Engineer: The target is an RXLR effector family protein from Phytophthora infestans, possibly a single domain, and the binder is a 118-residue nanobody.

Target sequence: MLAWESYLSVFNKAHRGKETTLIETLTNQFTTLGTVKLLQEGRKSAPTKKIAEELQLAQFARWYYVGKSEEDLVAMLKLPKHSWREYPNAAVIHAYNKFYNAAE

Starting nanobody: QVQLVETGGGLVQPGGSLKLSCAASGSIVSDYIMGWYRQAPGKQRELVATMNSLGVTDSEDSVKGRFTISRDNAKNTVYLQMNSLKPEDTAVYYCNAKNPRNLRYSYWGQGTQVTVSS

Computed backbone of the complex, before any changes:
């Protein structure tokens, strides 16, 4: 079983709860980029870390499912093509790369 | 080998509409992740909209609600319906086909120019 299929199984169980609805709500309220920022900040705070990580996995699963690549995220965040790894905003791309590699 | 040819670009007034077409060689539109990208002068190429093999779509924040990706598998063609066009949408628009087994590998068309100006 591929690692991403394991994440999708967990995501589908949580979907019956609230996480898919909540990520959709956040995206509608704050845009995709605003939601990225919100979840990255949420991961830094102990009371919000767990839910922020769960929502970020839901966001990554959606991105993978619709075919977003690393290059697409670099452009979305408006980071330089050849030096983006050095920017603080690149943390979400590093996290997605880990998710992406596990899902392959 | 996949070849993609975009058509339908042109000059349009703000608020207007255009529909872009991407004809693919071979019967790949139903199996590949199809995408539209755009590149304005001096800017990075950016993703606009995607459709996976199951027909699930996504579009970027700046075009959400205004642009719709669709396909016709029988014609091996993917479309981008662009409504409520703004000067900021001025760019060369590219069709892209990604291998669903490895998103790092993709094929690109040559692009079609869309210009939105008064």
């Amino acid at each position: 079983m591929l690692a991403w299929e394991s994440y999708l199984s967990v995501f589908n169980k949580a979907h019956r709860g609230k996480e898919t609805t909540l990520i959709e709500t956040l995206t509608n309220q704050f845009t995709t980029l605003g939601t990225v920022k919100l979840l990255q900040e949420g991961r830094k705070s102990a009371p919000t870390k767990k839910i922020a990580e769960e929502l970020q996995l839901a966001q990554f699963a959606r991105w993978y499912y619709v075919g977003k690549s690393e290059e697409d995220l670099v452009a979305m965040l408006k980071l330089p093509k050849h030096s983006w790894r050095e920017y603080p905003n690149a943390a979400v791309i590093h996290a997605y790369n880990k998710f992406y590699n596990a899902a392959e | 080998q996949v070849q993609l040819v975009e058509t339908g670009g042109g000059l349009v007034q703000p608020g207007g509409s255009l529909k872009l077409s991407c004809a693919a060689s071979g019967s790949i539109v139903s199996d590949y992740i199809m995408g539209w990208y755009r590149q304005a002068p001096g800017k990075q190429r950016e993703l606009v909209a995607t459709m996976n093999s199951l027909g699930v779509t996504d579009s970027e924040d700046s075009v959400k609600g205004r642009f719709t990706i669709s396909r016709d598998n029988a014609k091996n063609t993917v479309y981008l319906q662009m409504n409520s066009l703004k000067p900021e949408d001025t760019a060369v628009y590219y069709c892209n086909a990604k291998n669903p087994r490895n998103l790092r590998y993709s094929y690109w068309g040559q692009g079609t120019q869309v210009t939105v100006s008064s």

Where do they meet?

Analyst: On a largely helical surface centred on the target's Arg62 to Ser69 stretch, with its Thr32, Asp72 and Tyr100 also involved. Numbering runs sequentially along each chain rather than following an antibody scheme. All structures and outcomes here are computed, and none comes from a binding measurement.

Engineer: What does S30G do in CDR1?

Analyst: It is predicted to be tolerated. Neither serine nor glycine makes steady contact with the target here, and the starting nanobody remains the working design.

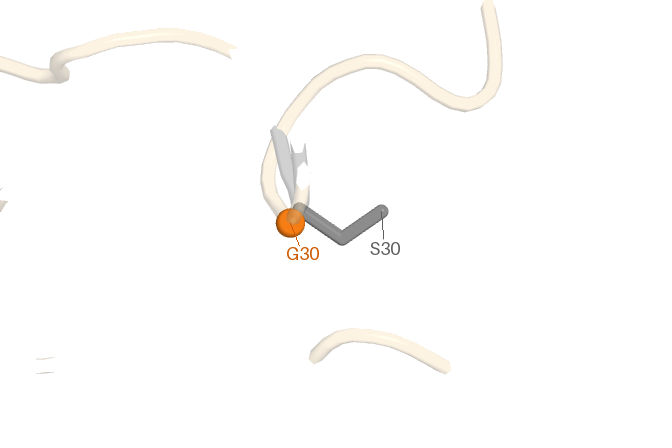
Close-up of S30G, with no target residue near enough to draw; close-ups show old side chains in gray, new ones in orange and target residues in blue. These views use one predicted model apiece and draw its polar contacts as dashes; only those that persist from model to model count as bonds in the text.

Engineer: What about T57S in CDR2?

Analyst: It outperforms the starting nanobody in silico and joins the working design. Serine lacks threonine's methyl group, but both hydrogen-bond to the target's Arg62 through their backbone, so the contacts don't explain the gain.

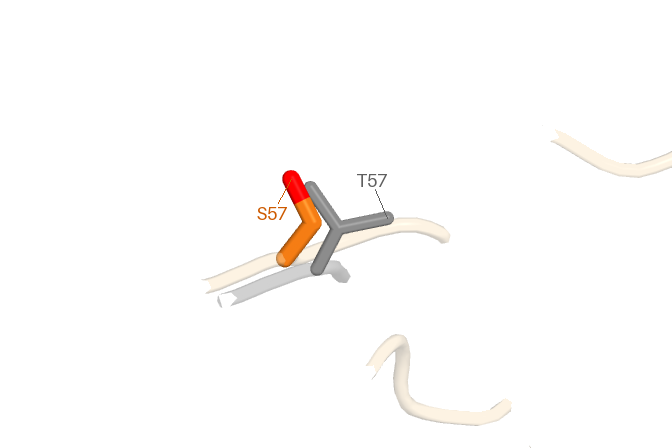
Close-up of T57S, with no target residue near enough to draw.

Engineer: And next door, D58Y?

Analyst: That is predicted to be damaging. The binder's Asp58 packs against the target's Val66 and forms a salt bridge with its Lys68; tyrosine keeps only the packing. The binder's Asn102 gains a hydrogen bond to the target's Tyr100, but its Ser57, Asp61 and Lys98 each lose a polar contact. The bulky ring may unsettle the wider interface.

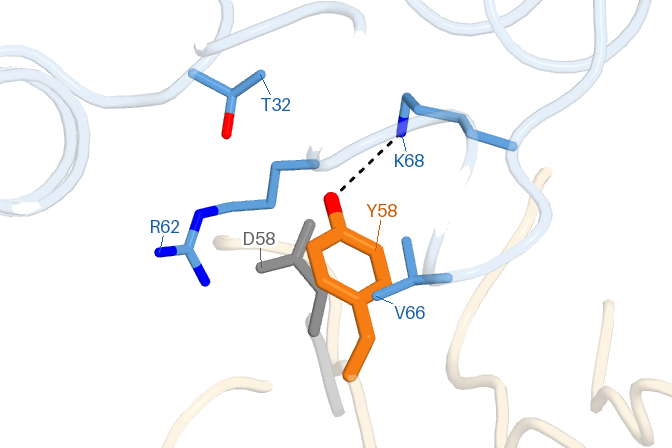
Close-up of D58Y with target residues Thr32, Arg62, Val66 and Lys68.

Engineer: How does K98A fare in CDR3?

Analyst: It underperforms badly in silico. The binder's Lys98 forms a salt bridge with the target's Asp72, and with alanine no reliable binding arrangement emerges. Lysine's reach, its charge or both probably help position the nanobody.

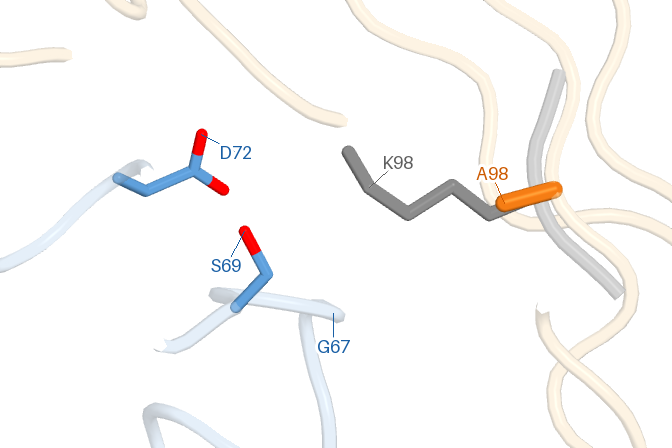
Close-up of K98A laid onto the earlier design's pose, with target residues Gly67, Ser69 and Asp72.

Engineer: Back in CDR2, what happens with T50M?

Analyst: The prediction is that it is damaging. The binder's Thr50 hydrogen-bonds to the backbone of the target's Val66, whereas methionine lies against Val66, Gly67 and Lys68 without that bond. The binder's Gln44 and Asn52 gain contacts, while its Ile33, Leu47 and Leu103 lose some. A longer, nonpolar side chain seems to crowd its neighbours.

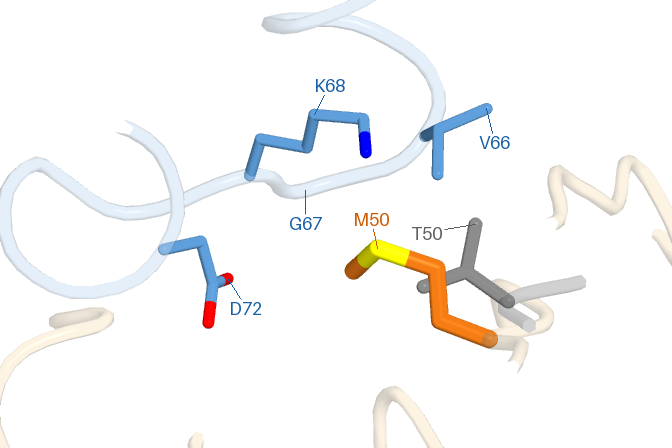
Close-up of T50M with target residues Val66, Gly67, Lys68 and Asp72.

Engineer: And methionine at another position, S57M?

Analyst: That is predicted to be tolerated, with no gain, so serine stays. The backbone bond to the target's Arg62 persists, as it needs no particular side chain. The binder's Glu60 loses its salt bridge to the target's Lys68 without evident cost.

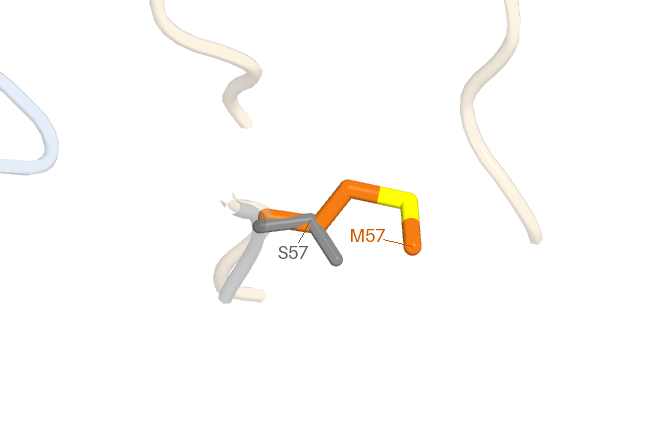
Close-up of S57M, with no target residue near enough to draw.

Engineer: What does L103F do in CDR3?

Analyst: It performs on a par with the working design in silico, and leucine stays. The binder's Leu103 rests against the target's Gly67 and Tyr100 and hydrogen-bonds to Tyr100 through its own backbone. Phenylalanine keeps all this and also reaches the target's Tyr64, Lys68 and Ser69. There appears to be room, though wider contact alone brings no benefit.

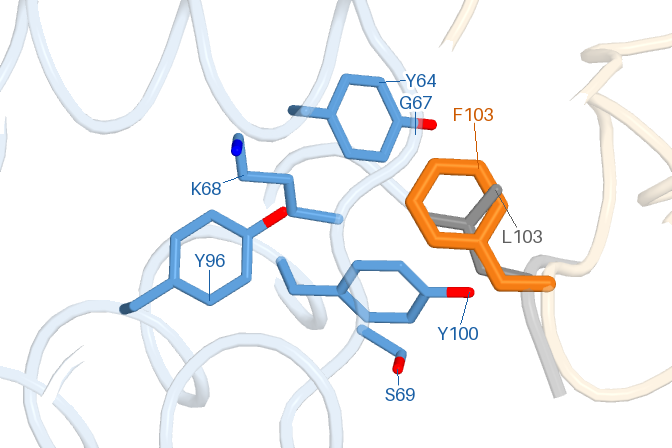
Close-up of L103F with target residues Tyr64, Gly67, Lys68, Ser69, Tyr96 and Tyr100.

Engineer: How about N52H in CDR2?

Analyst: It is predicted to be severely damaging. The binder's Asn52 hydrogen-bonds to the backbone of the target's Tyr65, and histidine leaves the complex without a dependable placement. Histidine can form hydrogen bonds too, but its ring probably cannot reproduce the small amide's geometry.

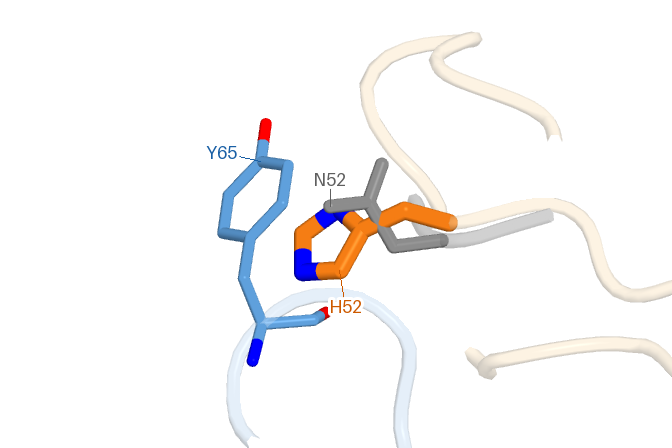
Close-up of N52H with target residue Tyr65.

Engineer: Returning to CDR3, what about L103T?

Analyst: This one underperforms in silico. Threonine makes a hydrogen bond to the target's Tyr100 but gives up leucine's packing on Gly67 and Tyr100. It is likely too short to cover that surface.

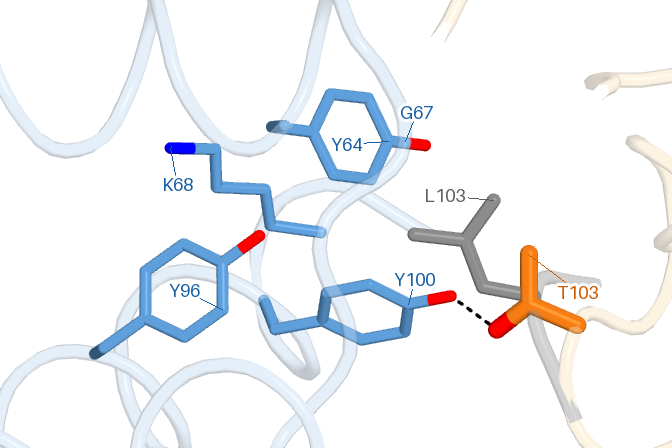
Close-up of L103T with target residues Tyr64, Gly67, Lys68, Tyr96 and Tyr100.

Engineer: What comes of L54F in CDR2?

Analyst: The substitution is predicted to be tolerated, but it is not carried forward. Leucine and phenylalanine both lean on the target's Tyr65, and an aromatic partner apparently offers that ring nothing extra.

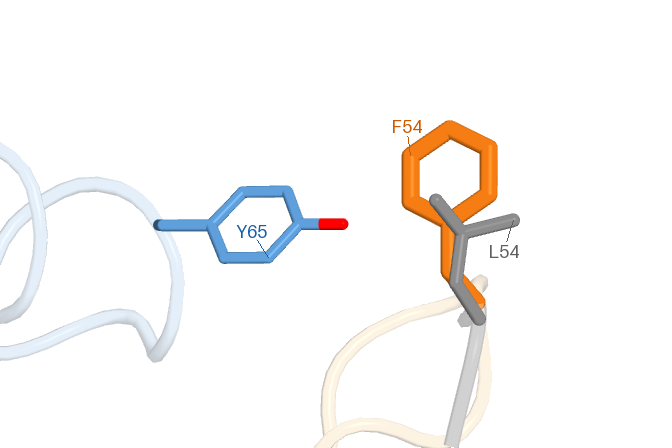
Close-up of L54F with target residue Tyr65.

Engineer: And N52G?

Analyst: It underperforms by a wide margin in silico, with no trustworthy pose. Glycine has no side chain to bond with the target's Tyr65 backbone, and it may loosen the loop. With both a larger and a smaller residue faring poorly, asparagine's specific fit seems to matter.

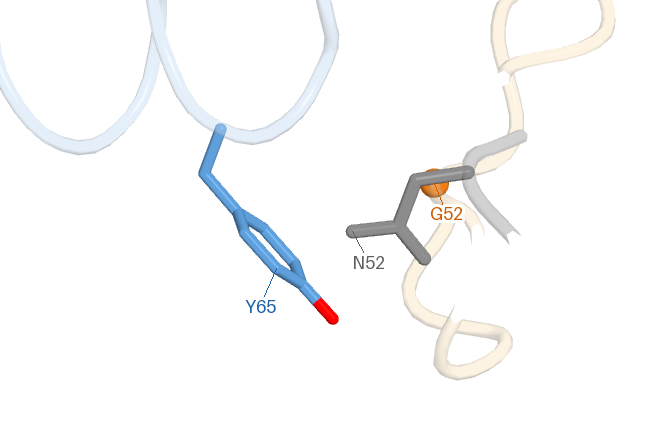
Close-up of N52G with target residue Tyr65.

Engineer: What does the round with D58T show?

Analyst: Threonine is predicted to be highly damaging. Like tyrosine, it keeps the packing on the target's Val66 and loses the salt bridge to Lys68. Perhaps this short, branched side chain offers too little in exchange, though the contacts don't explain the size of the drop.

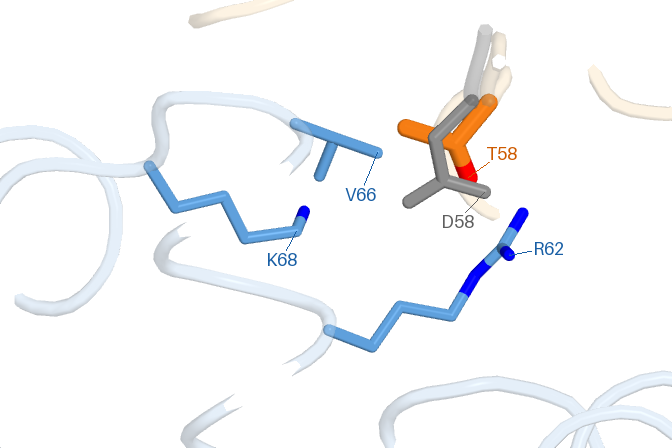
Close-up of D58T with target residues Arg62, Val66 and Lys68.

Engineer: What about V56I, also in CDR2?

Analyst: It is level with the working design in silico, so valine remains. The binder's Val56 packs against the target's Tyr65, while isoleucine only grazes Arg62 and Val66. That particular packing therefore seems to contribute little.

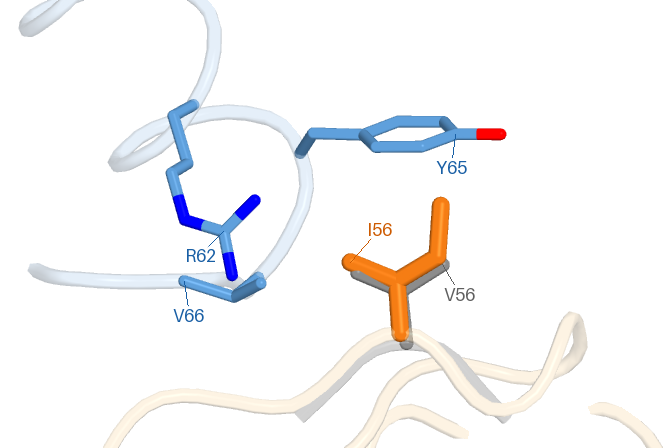
Close-up of V56I with target residues Arg62, Tyr65 and Val66.

Engineer: How does L103A do?

Analyst: It underperforms sharply in silico, and no convincing arrangement of the complex remains. A lone methyl group presumably cannot span the target's Gly67 and Tyr100 as leucine does. Together with threonine, this suggests the position needs a sizeable side chain.

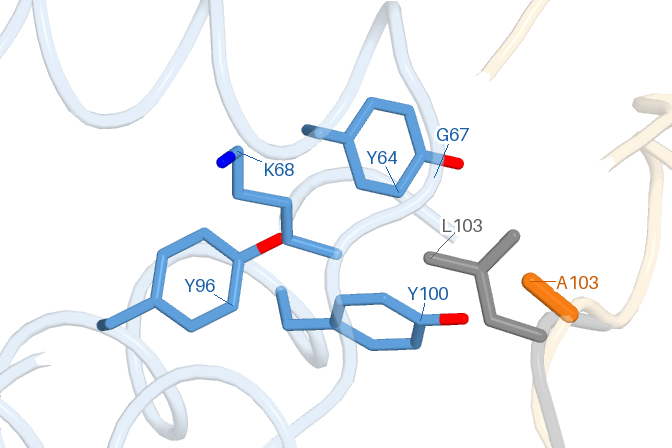
Close-up of L103A with target residues Tyr64, Gly67, Lys68, Tyr96 and Tyr100.

Engineer: And L103R?

Analyst: Arginine is predicted to be advantageous, and the working design becomes T57S+L103R. It keeps leucine's packing on the target's Gly67 and Tyr100 and adds Tyr64. The bond to Tyr100 gives way to hydrogen bonds with the target's backbone at Tyr64 and Lys68. A long stem with a hydrogen-bonding tip may supply what phenylalanine's bulk alone does not.

Elsewhere, the binder's Tyr37 shifts its packing from the target's Asp72 to Ala75. The binder's Gln44 trades a hydrogen bond for packing on the target's Lys78 and Leu79, and the binder's Thr50 loses its backbone bond to the target.

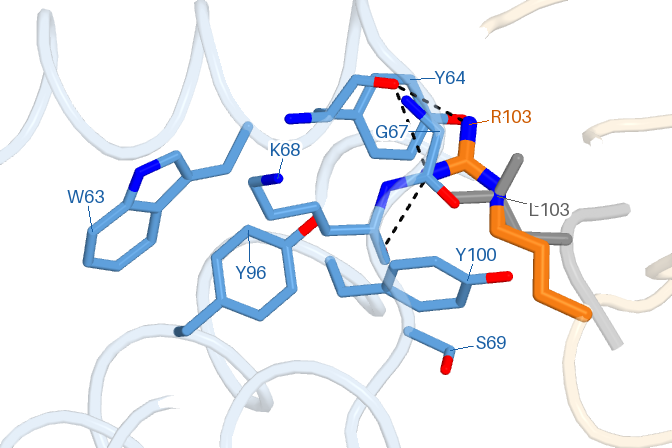
Close-up of L103R with target residues Trp63, Tyr64, Gly67, Lys68, Ser69, Tyr96 and Tyr100.

Engineer: In CDR1, what does I33L do?

Analyst: It is predicted to be strongly damaging, although both isomers sit against the target's Gly67. The binder's Thr50 regains its bond, while its Tyr37 and Gln44 lose their new packing. Branching may matter against a glycine's exposed backbone, but these contacts don't account for so large a loss.

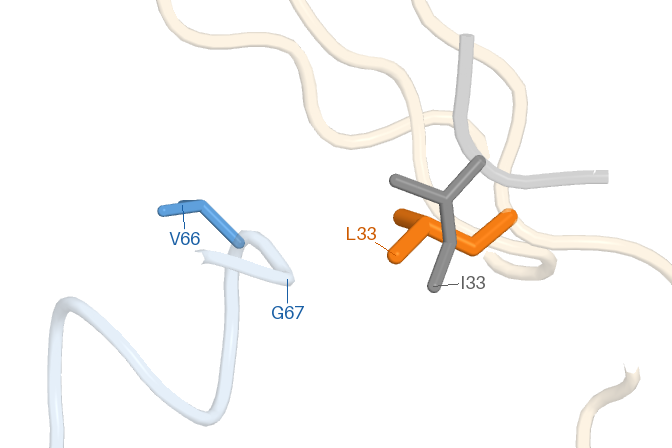
Close-up of I33L with target residues Val66 and Gly67.

Engineer: What happens with D58L?

Analyst: It outperforms the working design in silico and is kept. At this stage the binder's Asp58 forms salt bridges with the target's Arg62 and Lys68. Leucine gives up both and keeps the packing on Val66, which the binder's Ile33 now touches too. The binder's Tyr37 and Gln44 return to their earlier contacts.

A medium-sized hydrophobic side chain may suit the target's Val66 well enough to outweigh the charge pairs, which are often worth little near water. However, tyrosine and threonine appear only in designs without the binder's Arg103, so the comparison is imperfect.

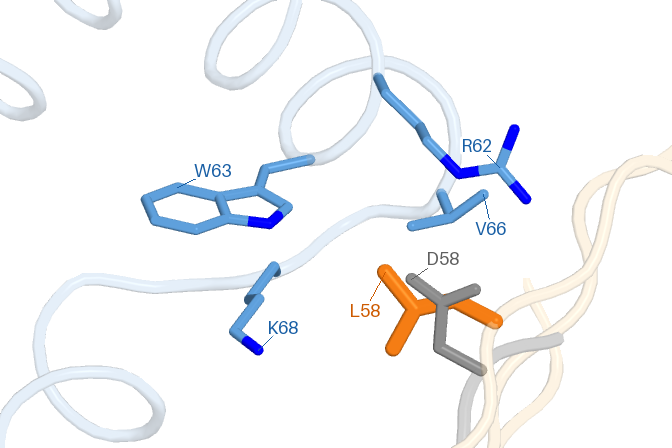
Close-up of D58L with target residues Arg62, Trp63, Val66 and Lys68.

Engineer: Which design is best overall?

Analyst: T57S+D58L+L103R, which far outperforms the start in silico and has a confidently predicted interface. In that complex, the binder's Thr50 again bonds to the target's Val66 backbone, its Lys98 bonds to the target's Gly67 backbone rather than Asp72, and its Arg103 concentrates on the target's Tyr64.

Final nanobody: QVQLVETGGGLVQPGGSLKLSCAASGSIVSDYIMGWYRQAPGKQRELVATMNSLGVSLSEDSVKGRFTISRDNAKNTVYLQMNSLKPEDTAVYYCNAKNPRNRRYSYWGQGTQVTVSS

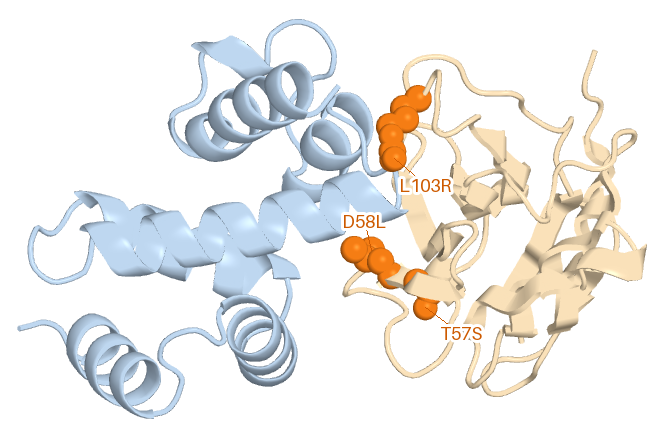
The whole final complex, with the target pale blue, the binder pale orange and side chains that differ from the start as orange spheres.

Engineer: So what does this target want from a binder?

Analyst: The predictions favor hydrogen bonds to the target's backbone from Tyr64 to Gly67, supplied by the binder's Thr50, Asn52, Lys98 and a long Arg103. They also favor closely fitting hydrophobic side chains around the target's Val66, notably the binder's Ile33 and Leu58. Serine is preferred to threonine at binder position 57, while positions 30, 54 and 56 accept the substitutions tried. The binder's Tyr37, Asp61 and Arg104 hold the target's Asp72, Thr32 and Glu104 respectively, though their importance is untested.

On the binder, the predictions argue against short side chains at 98 or 103, histidine or glycine at 52, methionine at 50, leucine at 33, and tyrosine or threonine at 58.